The target is a GNAT family N-acetyltransferase from Gammaproteobacteria: MPFTAVPAYALSITELTDILGRCFQDYFVPFTLTPEHFAARFIAEGLSFADSCVWFADNEPVAIALITRRGNRARLAAFAIQPGWRGKGLTKPMLSALFAGLTEVTSLSLEVIRENRPAIALYQSLGFCVARELCGYQGKLVEPRTELADDSLDGLLCAVYRGPAENTPWQLDPLCFPSLPCRVVKDGEHAWGVIATLTATPQLRYLFVDPAHRRQGLARKLLQKINAQYPGIGTPVAVPSAFSSLFEGAGFKEMVIAQYEMVRTP

The starting binder is a nanobody, numbered sequentially along its chain: QVQLQESGGGLVQAGGSLRLSCAASGTTRGIVAMGWYRQAPGKERELVAGITKGGRALYADSVKSRFTISRDNAKNTVYLQMNSLKPEDTAVYYCAAMVLPFDLYYYWGQGTQVTVSS

Co-folded model of the target and the binder:
């Protein structure tokens, strides 16, 4: 097929947003993708304009791939083919060529809905393996009660980076927060939370407790206070399932949908 | 848009059974799961049962052995078989469709009343 791959840096944010929306036109997208929301979301995630691209047939966009990057680690943040081009065996050659062009990448990840067996099989054929299960958690619809204290992003980051690196899922990594509209909250001196405010529906993105003060119920207390201030607050479907007991102990319920984090190492 | 059409609610005596249906129409490609939530007077809306496109089901503890959720993917329809009904199951039952991509979003039905008399 005579497709031309155009790097994302040759297109405007407005053009990229329009093309992404056209590729998802047969889905409901609750927020109309605007250039402002596209920028806020994908810049916070580390969008690489050099590694991302759009495929064209003549002057018509066919598919889009968004790659986010943190040094030698990369993530396929989005891939979509326009409805009229689906079912033609294009995904594997397009992604294979894209991945072959990634320089100095030692780890490539993505998230896929657990029950999307065709996509999982495709990613396995491209060298991905399931690394872990990711869940979402939803708080209770309760009357708002207590104000949590604010802290600065710098205060949180200093506390986090004093300790060892943790294997945090891409969307929840503190590297997102400097460019993400968010509120940092604190309970006492040793527990922090991050609440994304990118949309009208706040999301819980991060919890941190000083390592020396863990196993004292501080994370559970903070979750309960966050839920009291933000009734019904949910997480992305990006929380490692290892944290289920923490969330359920705080009265949160697991969402019906789960994902796999899949990883490919060249 | 996603549109949800619920049916099957009503009045039943304790120990009886009801079967709820919910059909999704419109822009359904993004639906990744459907489910039933309920809200009794003065209480929070709570998940009763959910089922993914792939058939994996999740149940509230209070209904686990008595209710069965199932899905007809060809019709985009979810069913809730409710057996051994108790007065505490009395509530408005809401169908929900869970939609991606990007952020998880919930579409809600208008609800159907289930009343279990003793």
């Amino acid at each position: 097929m005579p497709f031309t791959a155009v790097p994302a840096y040759a297109l405007s944010i407005t053009e990229l947003t329009d093309i992404l929306g056209r590729c998802f036109q047969d889905y409901f997208v609750p927020f109309t993708l605007t250039p402002e929301h596209f920028a806020a979301r994908f810049i916070a995630e580390g969008l690489s304009f050099a590694d991302s691209c759009v495929w064209f047939a003549d002057n018509e966009p066919v598919a889009i791939a968004l790659i986010t990057r943190r040094g030698n680690r990369a993530r396929l943040a989005a891939f979509a083919i326009q409805p009229g081009w689906r079912g033609k065996g294009l995904t594997k050659p397009m992604l294979s060529a894209l991945f072959a062009g990634l320089t100095e990448v030692t780890s490539l990840s993505l998230e896929v809905i657990r029950e999307n067996r065709p996509a999982i099989a495709l990613y396995q054929s491209l060298g991905f393996c399931v690394a872990r299960e990711l869940c979402g958690y939803q708080g209770k619809l309760v009357e708002p009660r207590t104000e949590l204290a604010d802290d600065s992003l710098d205060g949180l980051l200093c506390a986090v980076y004093r300790g060892p690196a943790e294997n945090t899922p891409w969307q929840l990594d503190p590297l997102c927060f400097p460019s993400l509209p968010c509120r940092v909250v604190k309970d006492g001196e040793h527990a922090w939370g991050v609440i994304a405010t990118l949309t009208a529906t706040p999301q819980l993105r991060y919890l941190f407790v000083d390592p020396a003060h863990r196993r004292q119920g501080l994370a559970r207390k903070l979750l309960q206070k966050i839920n009291a201030q933000y009734p019904g607050i949910g997480t992305p479907v990006a929380v490692p399932s290892a944290f289920s007991s923490l969330f359920e102990g705080a009265g949160f319920k697991e969402m019906v949908i789960a994902q796999y984090e899949m990883v490919r190492t060249p | 848009q996603v549109q949800l059409q619920e049916s099957g609610g009503g009045l039943v005596q304790a120990g009886g059974s009801l079967r709820l249906s919910c059909a999704a129409s419109g822009t359904t490609r993004g639906i990744v799961a459907m489910g039933w939530y309920r809200q009794a007077p003065g209480k929070e809306r709570e998940l009763v049962a959910g089922i993914t496109k792939g058939g994996r089901a999740l149940y509230a503890d209070s209904v686990k052995s008595r209710f069965t959720i199932s899905r007809d993917n060809a019709k985009n329809t979810v069913y809730l078989q409710m057996n051994s009904l108790k007065p505490e199951d009395t509530a408005v039952y809401y169908c929900a469709a869970m939609v991606l991509p990007f952020d998880l979003y919930y579409y809600w039905g208008q609800g159907t009343q289930v009343t279990v008399s003793s």

The site includes the target's aromatic patch around Phe24, Tyr27 and Phe28, a hydrophobic surface formed by Ile113, Val256 and Ile257, and the charged Asp26, Arg41 and Glu115. All structures and binding effects here are computed, not measured. Changed residues are always the binder's, and the residues they touch are the target's.

One candidate changes CDR1 threonine 27 to methionine, arginine 29 to histidine and valine 32 to methionine. Thr27 grazes the target, Arg29 salt-bridges Asp26 and hydrogen-bonds Tyr27, and Val32 contacts Ile113 and Ile257. Predicted binding stays about where it was, so the start stands. Met32 keeps both partners, and Met27's packing on Phe28 may offset the polar bonds His29 loses.

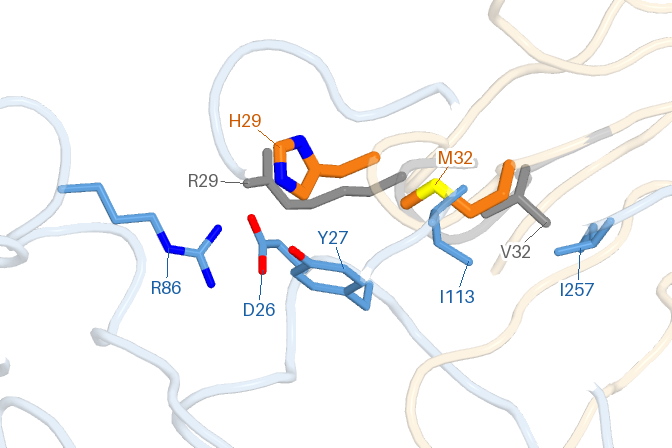
Arginine 29 to histidine and valine 32 to methionine near target Asp26, Tyr27, Ile113 and Ile257, with old side chains gray, new ones orange and target residues blue. Here and below, any dashes link polar atoms that lie close in one sampled model; the text goes by what most predictions agree on, which may be fewer bonds.

Take alanine 33 to serine, leucine 58 to isoleucine and leucine 100 to tyrosine. Ala33 and Leu58 lie against Val256, and CDR3's Leu100 against Ile113. With these, we expect looser binding. Tyr100 adds Gln259, but binder residues 33, 47 and 98 lose Val256, and thinner hydrophobic coverage could explain the drop.

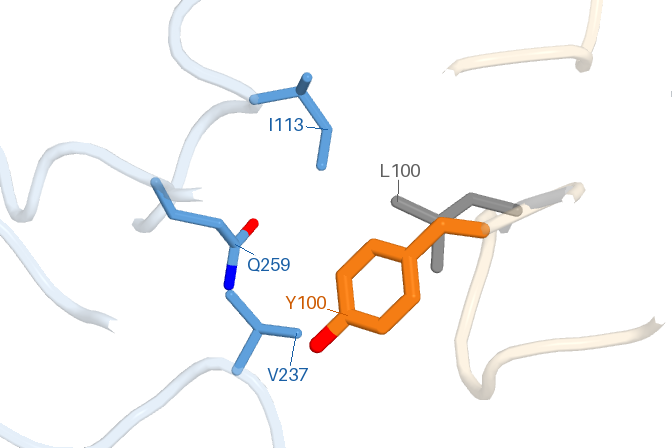
Leucine 100 to tyrosine near target Ile113, Val237 and Gln259.

Next come glycine 30 to tryptophan, valine 32 to histidine and methionine 98 to phenylalanine. Gly30 brushes Tyr27, Val32 meets Ile113 and Ile257, and Met98 rests on Val256. The computed call is that binding is sharply down. No reliable bound arrangement emerges. The added rings may be too bulky, but there are no contacts to check.

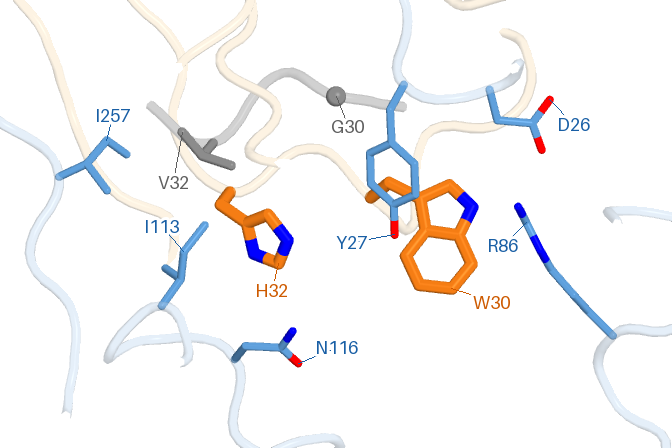
Valine 32 to histidine and glycine 30 to tryptophan near target Tyr27, Ile113 and Ile257.

Another candidate pairs valine 32 to methionine with leucine 58 to lysine, at the Ile113/Ile257 and Val256 contacts respectively. Modelled binding strength seems higher, making this the best design so far. Met32 holds Ile257, and Lys58 still lies on Val256. Lysine's charge may suit nearby Glu254, though no salt bridge appears and neither change is tested alone.

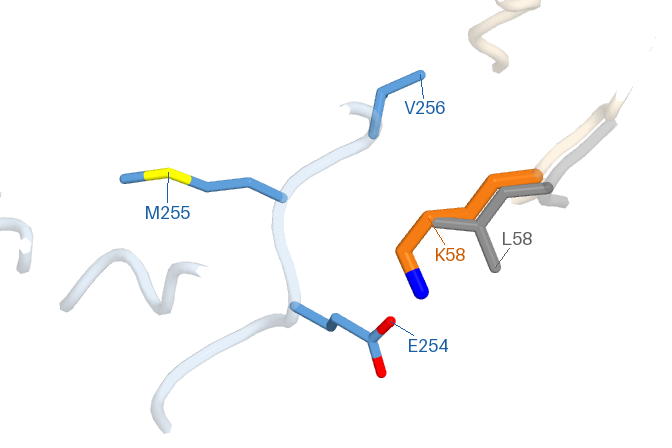
Leucine 58 to lysine near target Glu254, Met255 and Val256.

On that base, try alanine 33 to glycine, valine 99 to isoleucine and proline 101 to alanine. Ala33 contacts Val256 and Ile257, Val99 skims Phe28, and Pro101 sits against Phe24 and Tyr27. The takeaway is that predicted binding improves, and all three carry forward. The new residues make little contact, but binder Leu100 gains Val237 and Gln259, and binder Thr52 hydrogen-bonds Glu115. Removing proline's constraint may help the loops settle.

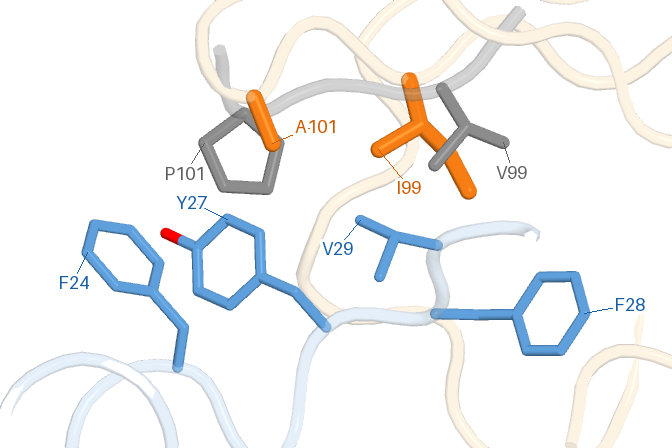
Proline 101 to alanine and valine 99 to isoleucine near target Phe24, Tyr27, Phe28 and Val29.

Consider isoleucine 51 to methionine, leucine 100 to glycine and aspartate 103 to asparagine. Ile51 hardly reaches Val256, Leu100 spans Ile113, Val237 and Gln259, and Asp103 salt-bridges Arg41. We'd expect binding on par with the best design so far, which stays. Gly100 gives up its packing, but Asn103 hydrogen-bonds Arg41 and touches Phe31. New binder contacts with Phe28 may also compensate.

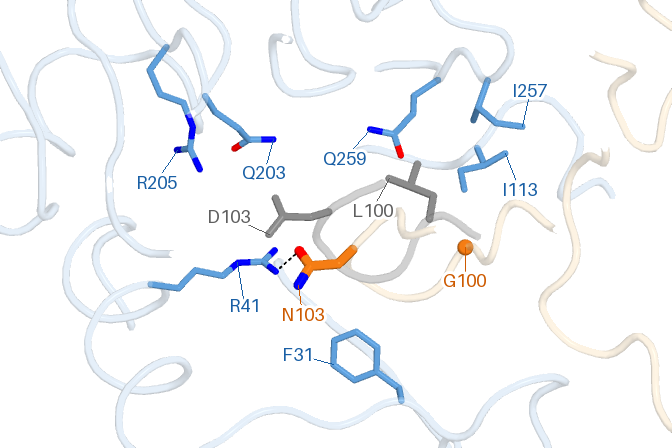
Leucine 100 to glycine and aspartate 103 to asparagine near target Phe31, Arg41, Ile113 and Gln259.

Now for threonine 52 to isoleucine, leucine 100 to methionine and tyrosine 106 to phenylalanine. Thr52 hydrogen-bonds Glu115, Leu100 has those same partners, and Tyr106 grazes Met255. Predicted binding gets much worse. Met100 misses Val237, and Ile52 puts hydrocarbon against Glu115. Since even glycine was tolerated at 100, leaving that carboxylate without its hydrogen bond is a plausible cause.

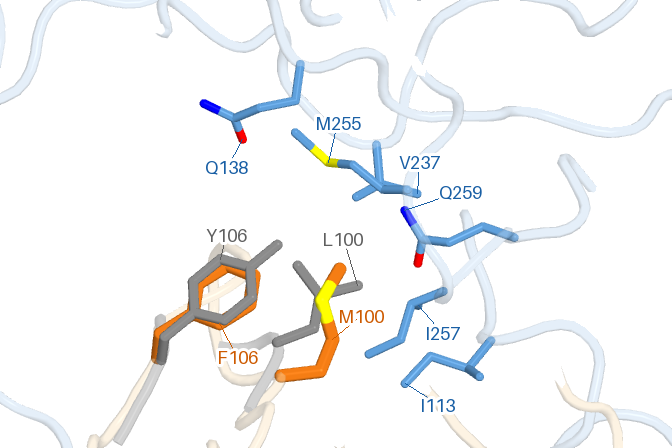
Leucine 100 to methionine and tyrosine 106 to phenylalanine near target Ile113, Val237 and Met255.

Suppose we introduce methionine 32 to valine, leucine 100 to phenylalanine and aspartate 103 to glutamate. Met32 currently touches only Ile113, Leu100 covers Ile113, Val237 and Gln259, and Asp103 pairs with Arg41. The modelled result is tighter binding, and this becomes the best design so far. Val32 regains Ile257, Phe100 keeps leucine's partners, and Glu103 keeps the salt bridge. Binder Leu4 and Ala24 also close on Phe28, suggesting a snugger fit overall.

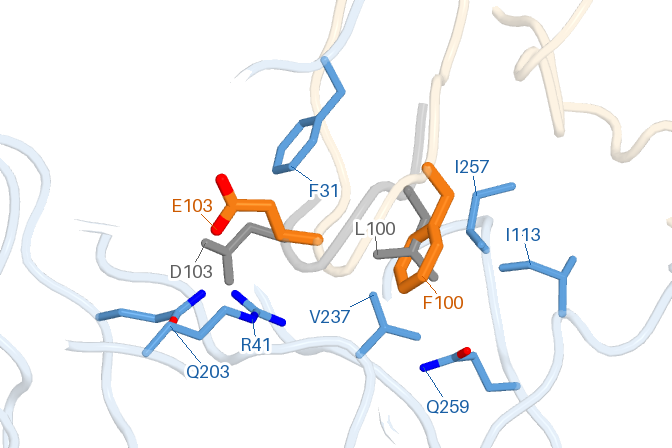
Leucine 100 to phenylalanine and aspartate 103 to glutamate near target Arg41, Ile113, Val237 and Gln259.

Then there are glycine 30 to leucine and phenylalanine 102 to serine. Gly30 skims Tyr27, while Phe102 nestles among Leu20, Phe24, Phe31, Arg41, Phe42 and Ala78. The prediction is that binding is far down. Leu30 reaches Asp26 and Tyr27, but the binder's framework leaves Phe28. Ser102 only hydrogen-bonds Arg41, probably a poor trade for filling a largely hydrophobic pocket.

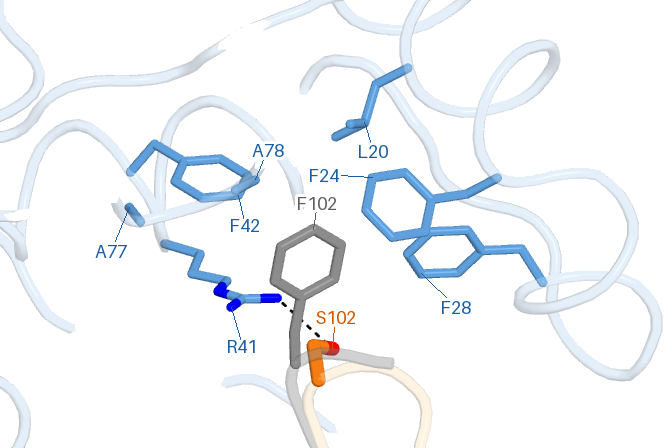
Phenylalanine 102 to serine near target Leu20, Phe24, Arg41, Phe42 and Ala78.

Another candidate has valine 32 to asparagine, lysine 58 to leucine and phenylalanine 100 to leucine. Val32 contacts Ile113 and Ile257, Lys58 lies along Glu254 and Val256, and Phe100 covers Ile113, Val237 and Gln259. Computed binding strength seems much lower. The binder shifts, taking Leu58 to Asp26 and Leu100 to Thr199, while Asn32 has no stable partner. Both leucines were accommodated earlier, which casts suspicion on polar asparagine facing isoleucines.

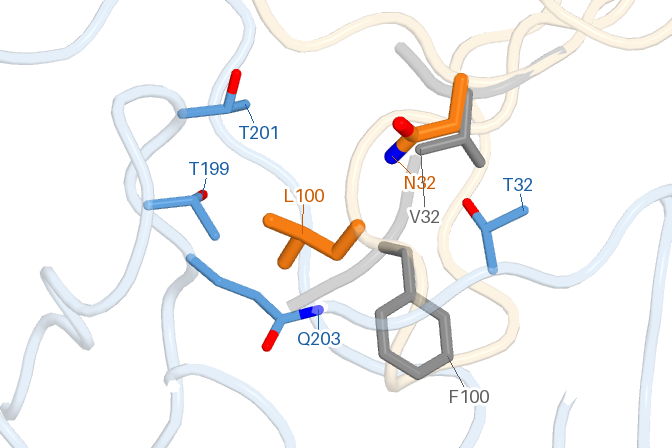
Phenylalanine 100 to leucine and valine 32 to asparagine near target Thr32, Thr199 and Gln203, with the old binder laid onto the new pose.

Take arginine 56 to proline, lysine 58 to asparagine and phenylalanine 100 to tyrosine. CDR2's Arg56 salt-bridges Glu115 and hydrogen-bonds the Val256 backbone, Lys58 meets Glu254 and Val256, and Phe100 spans its patch. Here, predicted binding deteriorates badly. Pro56 loses contact, Asn58 scarcely reaches Val256, and Tyr100 retains only Ile113. Removing two long, positive side chains beside target glutamates likely contributes.

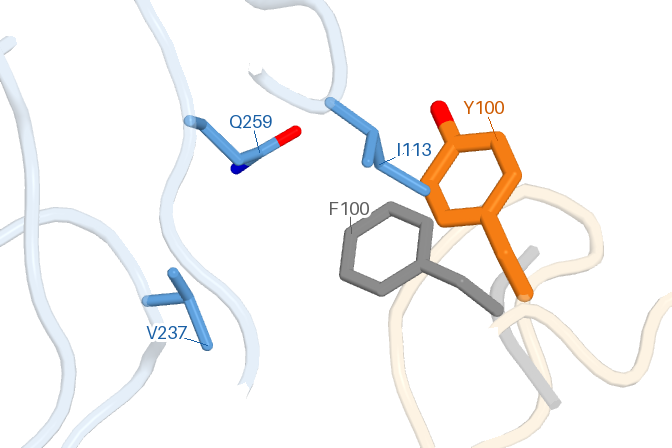
Phenylalanine 100 to tyrosine near target Ile113, Val237 and Gln259.

Consider isoleucine 51 to phenylalanine and alanine 101 to leucine. Ile51 grazes Val256, and Ala101 now fits against Phe24 and Phe31. We'd expect weaker binding than for the best design so far. Phe51 gains nothing and Leu101 adds Val29, while binder Leu4 and Ala24 lose Phe28. Extra bulk at either position may disturb the seating.

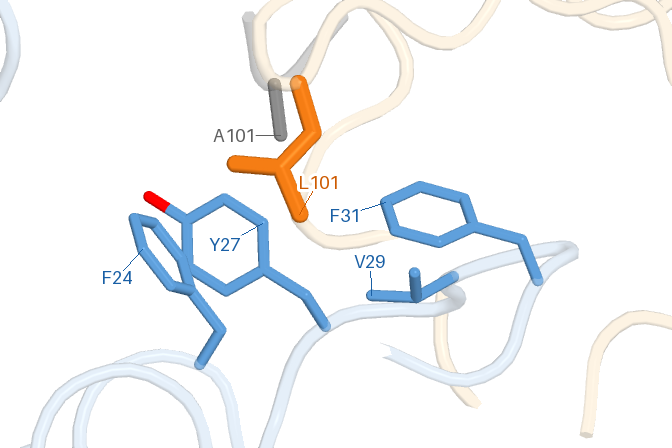
Alanine 101 to leucine near target Phe24, Tyr27, Val29 and Phe31.

Next are glycine 50 to tyrosine, arginine 56 to glycine and tyrosine 107 to isoleucine. Gly50 brushes Val256, Arg56 bonds to Glu115 and the Val256 backbone, and Tyr107 covers Phe28 and Val29. Modelled binding gets far worse. Tyr50 packs against Val256, but Ile107 loses Val29 and Gly56 holds nothing. This again suggests that arginine's bonds matter, though it never changes alone.

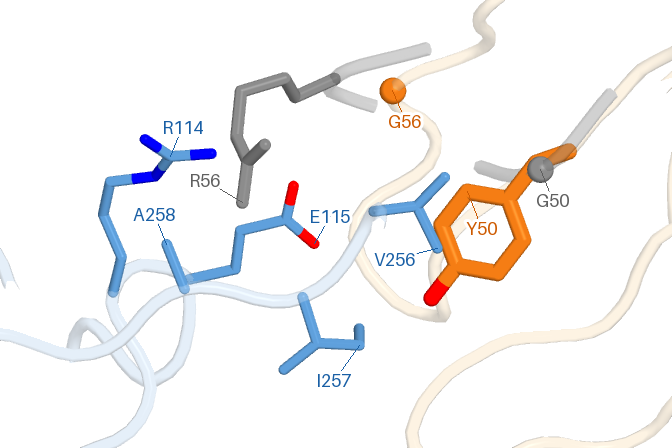
Arginine 56 to glycine and glycine 50 to tyrosine near target Arg114, Glu115 and Val256.

Now try glycine 30 to isoleucine, isoleucine 99 to valine and tyrosine 107 to glycine. Gly30 skims Tyr27, Ile99 now touches Val29, and Tyr107 lies over Phe28 and Val29. The expected result is looser binding. Ile30 contacts Asp26 and Tyr27, and Val99 switches to Phe28. However, Gly107 and binder Leu4 and Ala24 largely abandon that ring, probably leaving it less buried.

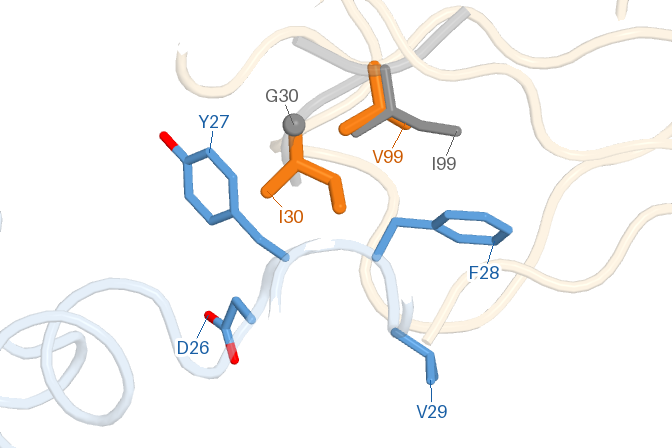
Glycine 30 to isoleucine and isoleucine 99 to valine near target Asp26, Tyr27, Phe28 and Val29.

The overall best is the eighth candidate, carrying Gly33, Lys58, Ile99, Phe100, Ala101 and Glu103. It has a confidently modelled interface and is predicted to bind far better than the start: QVQLQESGGGLVQAGGSLRLSCAASGTTRGIVGMGWYRQAPGKERELVAGITKGGRAKYADSVKSRFTISRDNAKNTVYLQMNSLKPEDTAVYYCAAMIFAFELYYYWGQGTQVTVSS

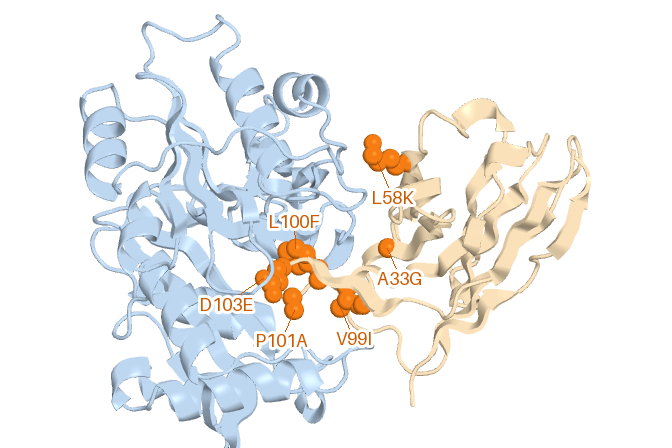
The final complex, with the target pale blue, the binder pale orange and side chains that differ from the start as orange spheres.

So what does this target want? Because changes came in groups, individual preferences are inferences. The predictions favor a large hydrophobic ring at binder position 102 for the pocket around the target's Phe24, and close packing around the target's Phe28 from the framework and Tyr107. They favor nonpolar valine or methionine at 32 against the target's isoleucines. Phenylalanine suits position 100, though glycine is tolerated in one combination.

On the polar side, the predictions favor binder Thr52 and Arg56 facing the target's Glu115, Lys58 along its Glu254 and Val256, and an acid or hydrogen-bond acceptor at 103 for its Arg41. They argue against adding bulk at binder positions 30 and 101, putting polar groups at 32 or 102, using tyrosine at 100, and stripping the side chains from 56 or 107.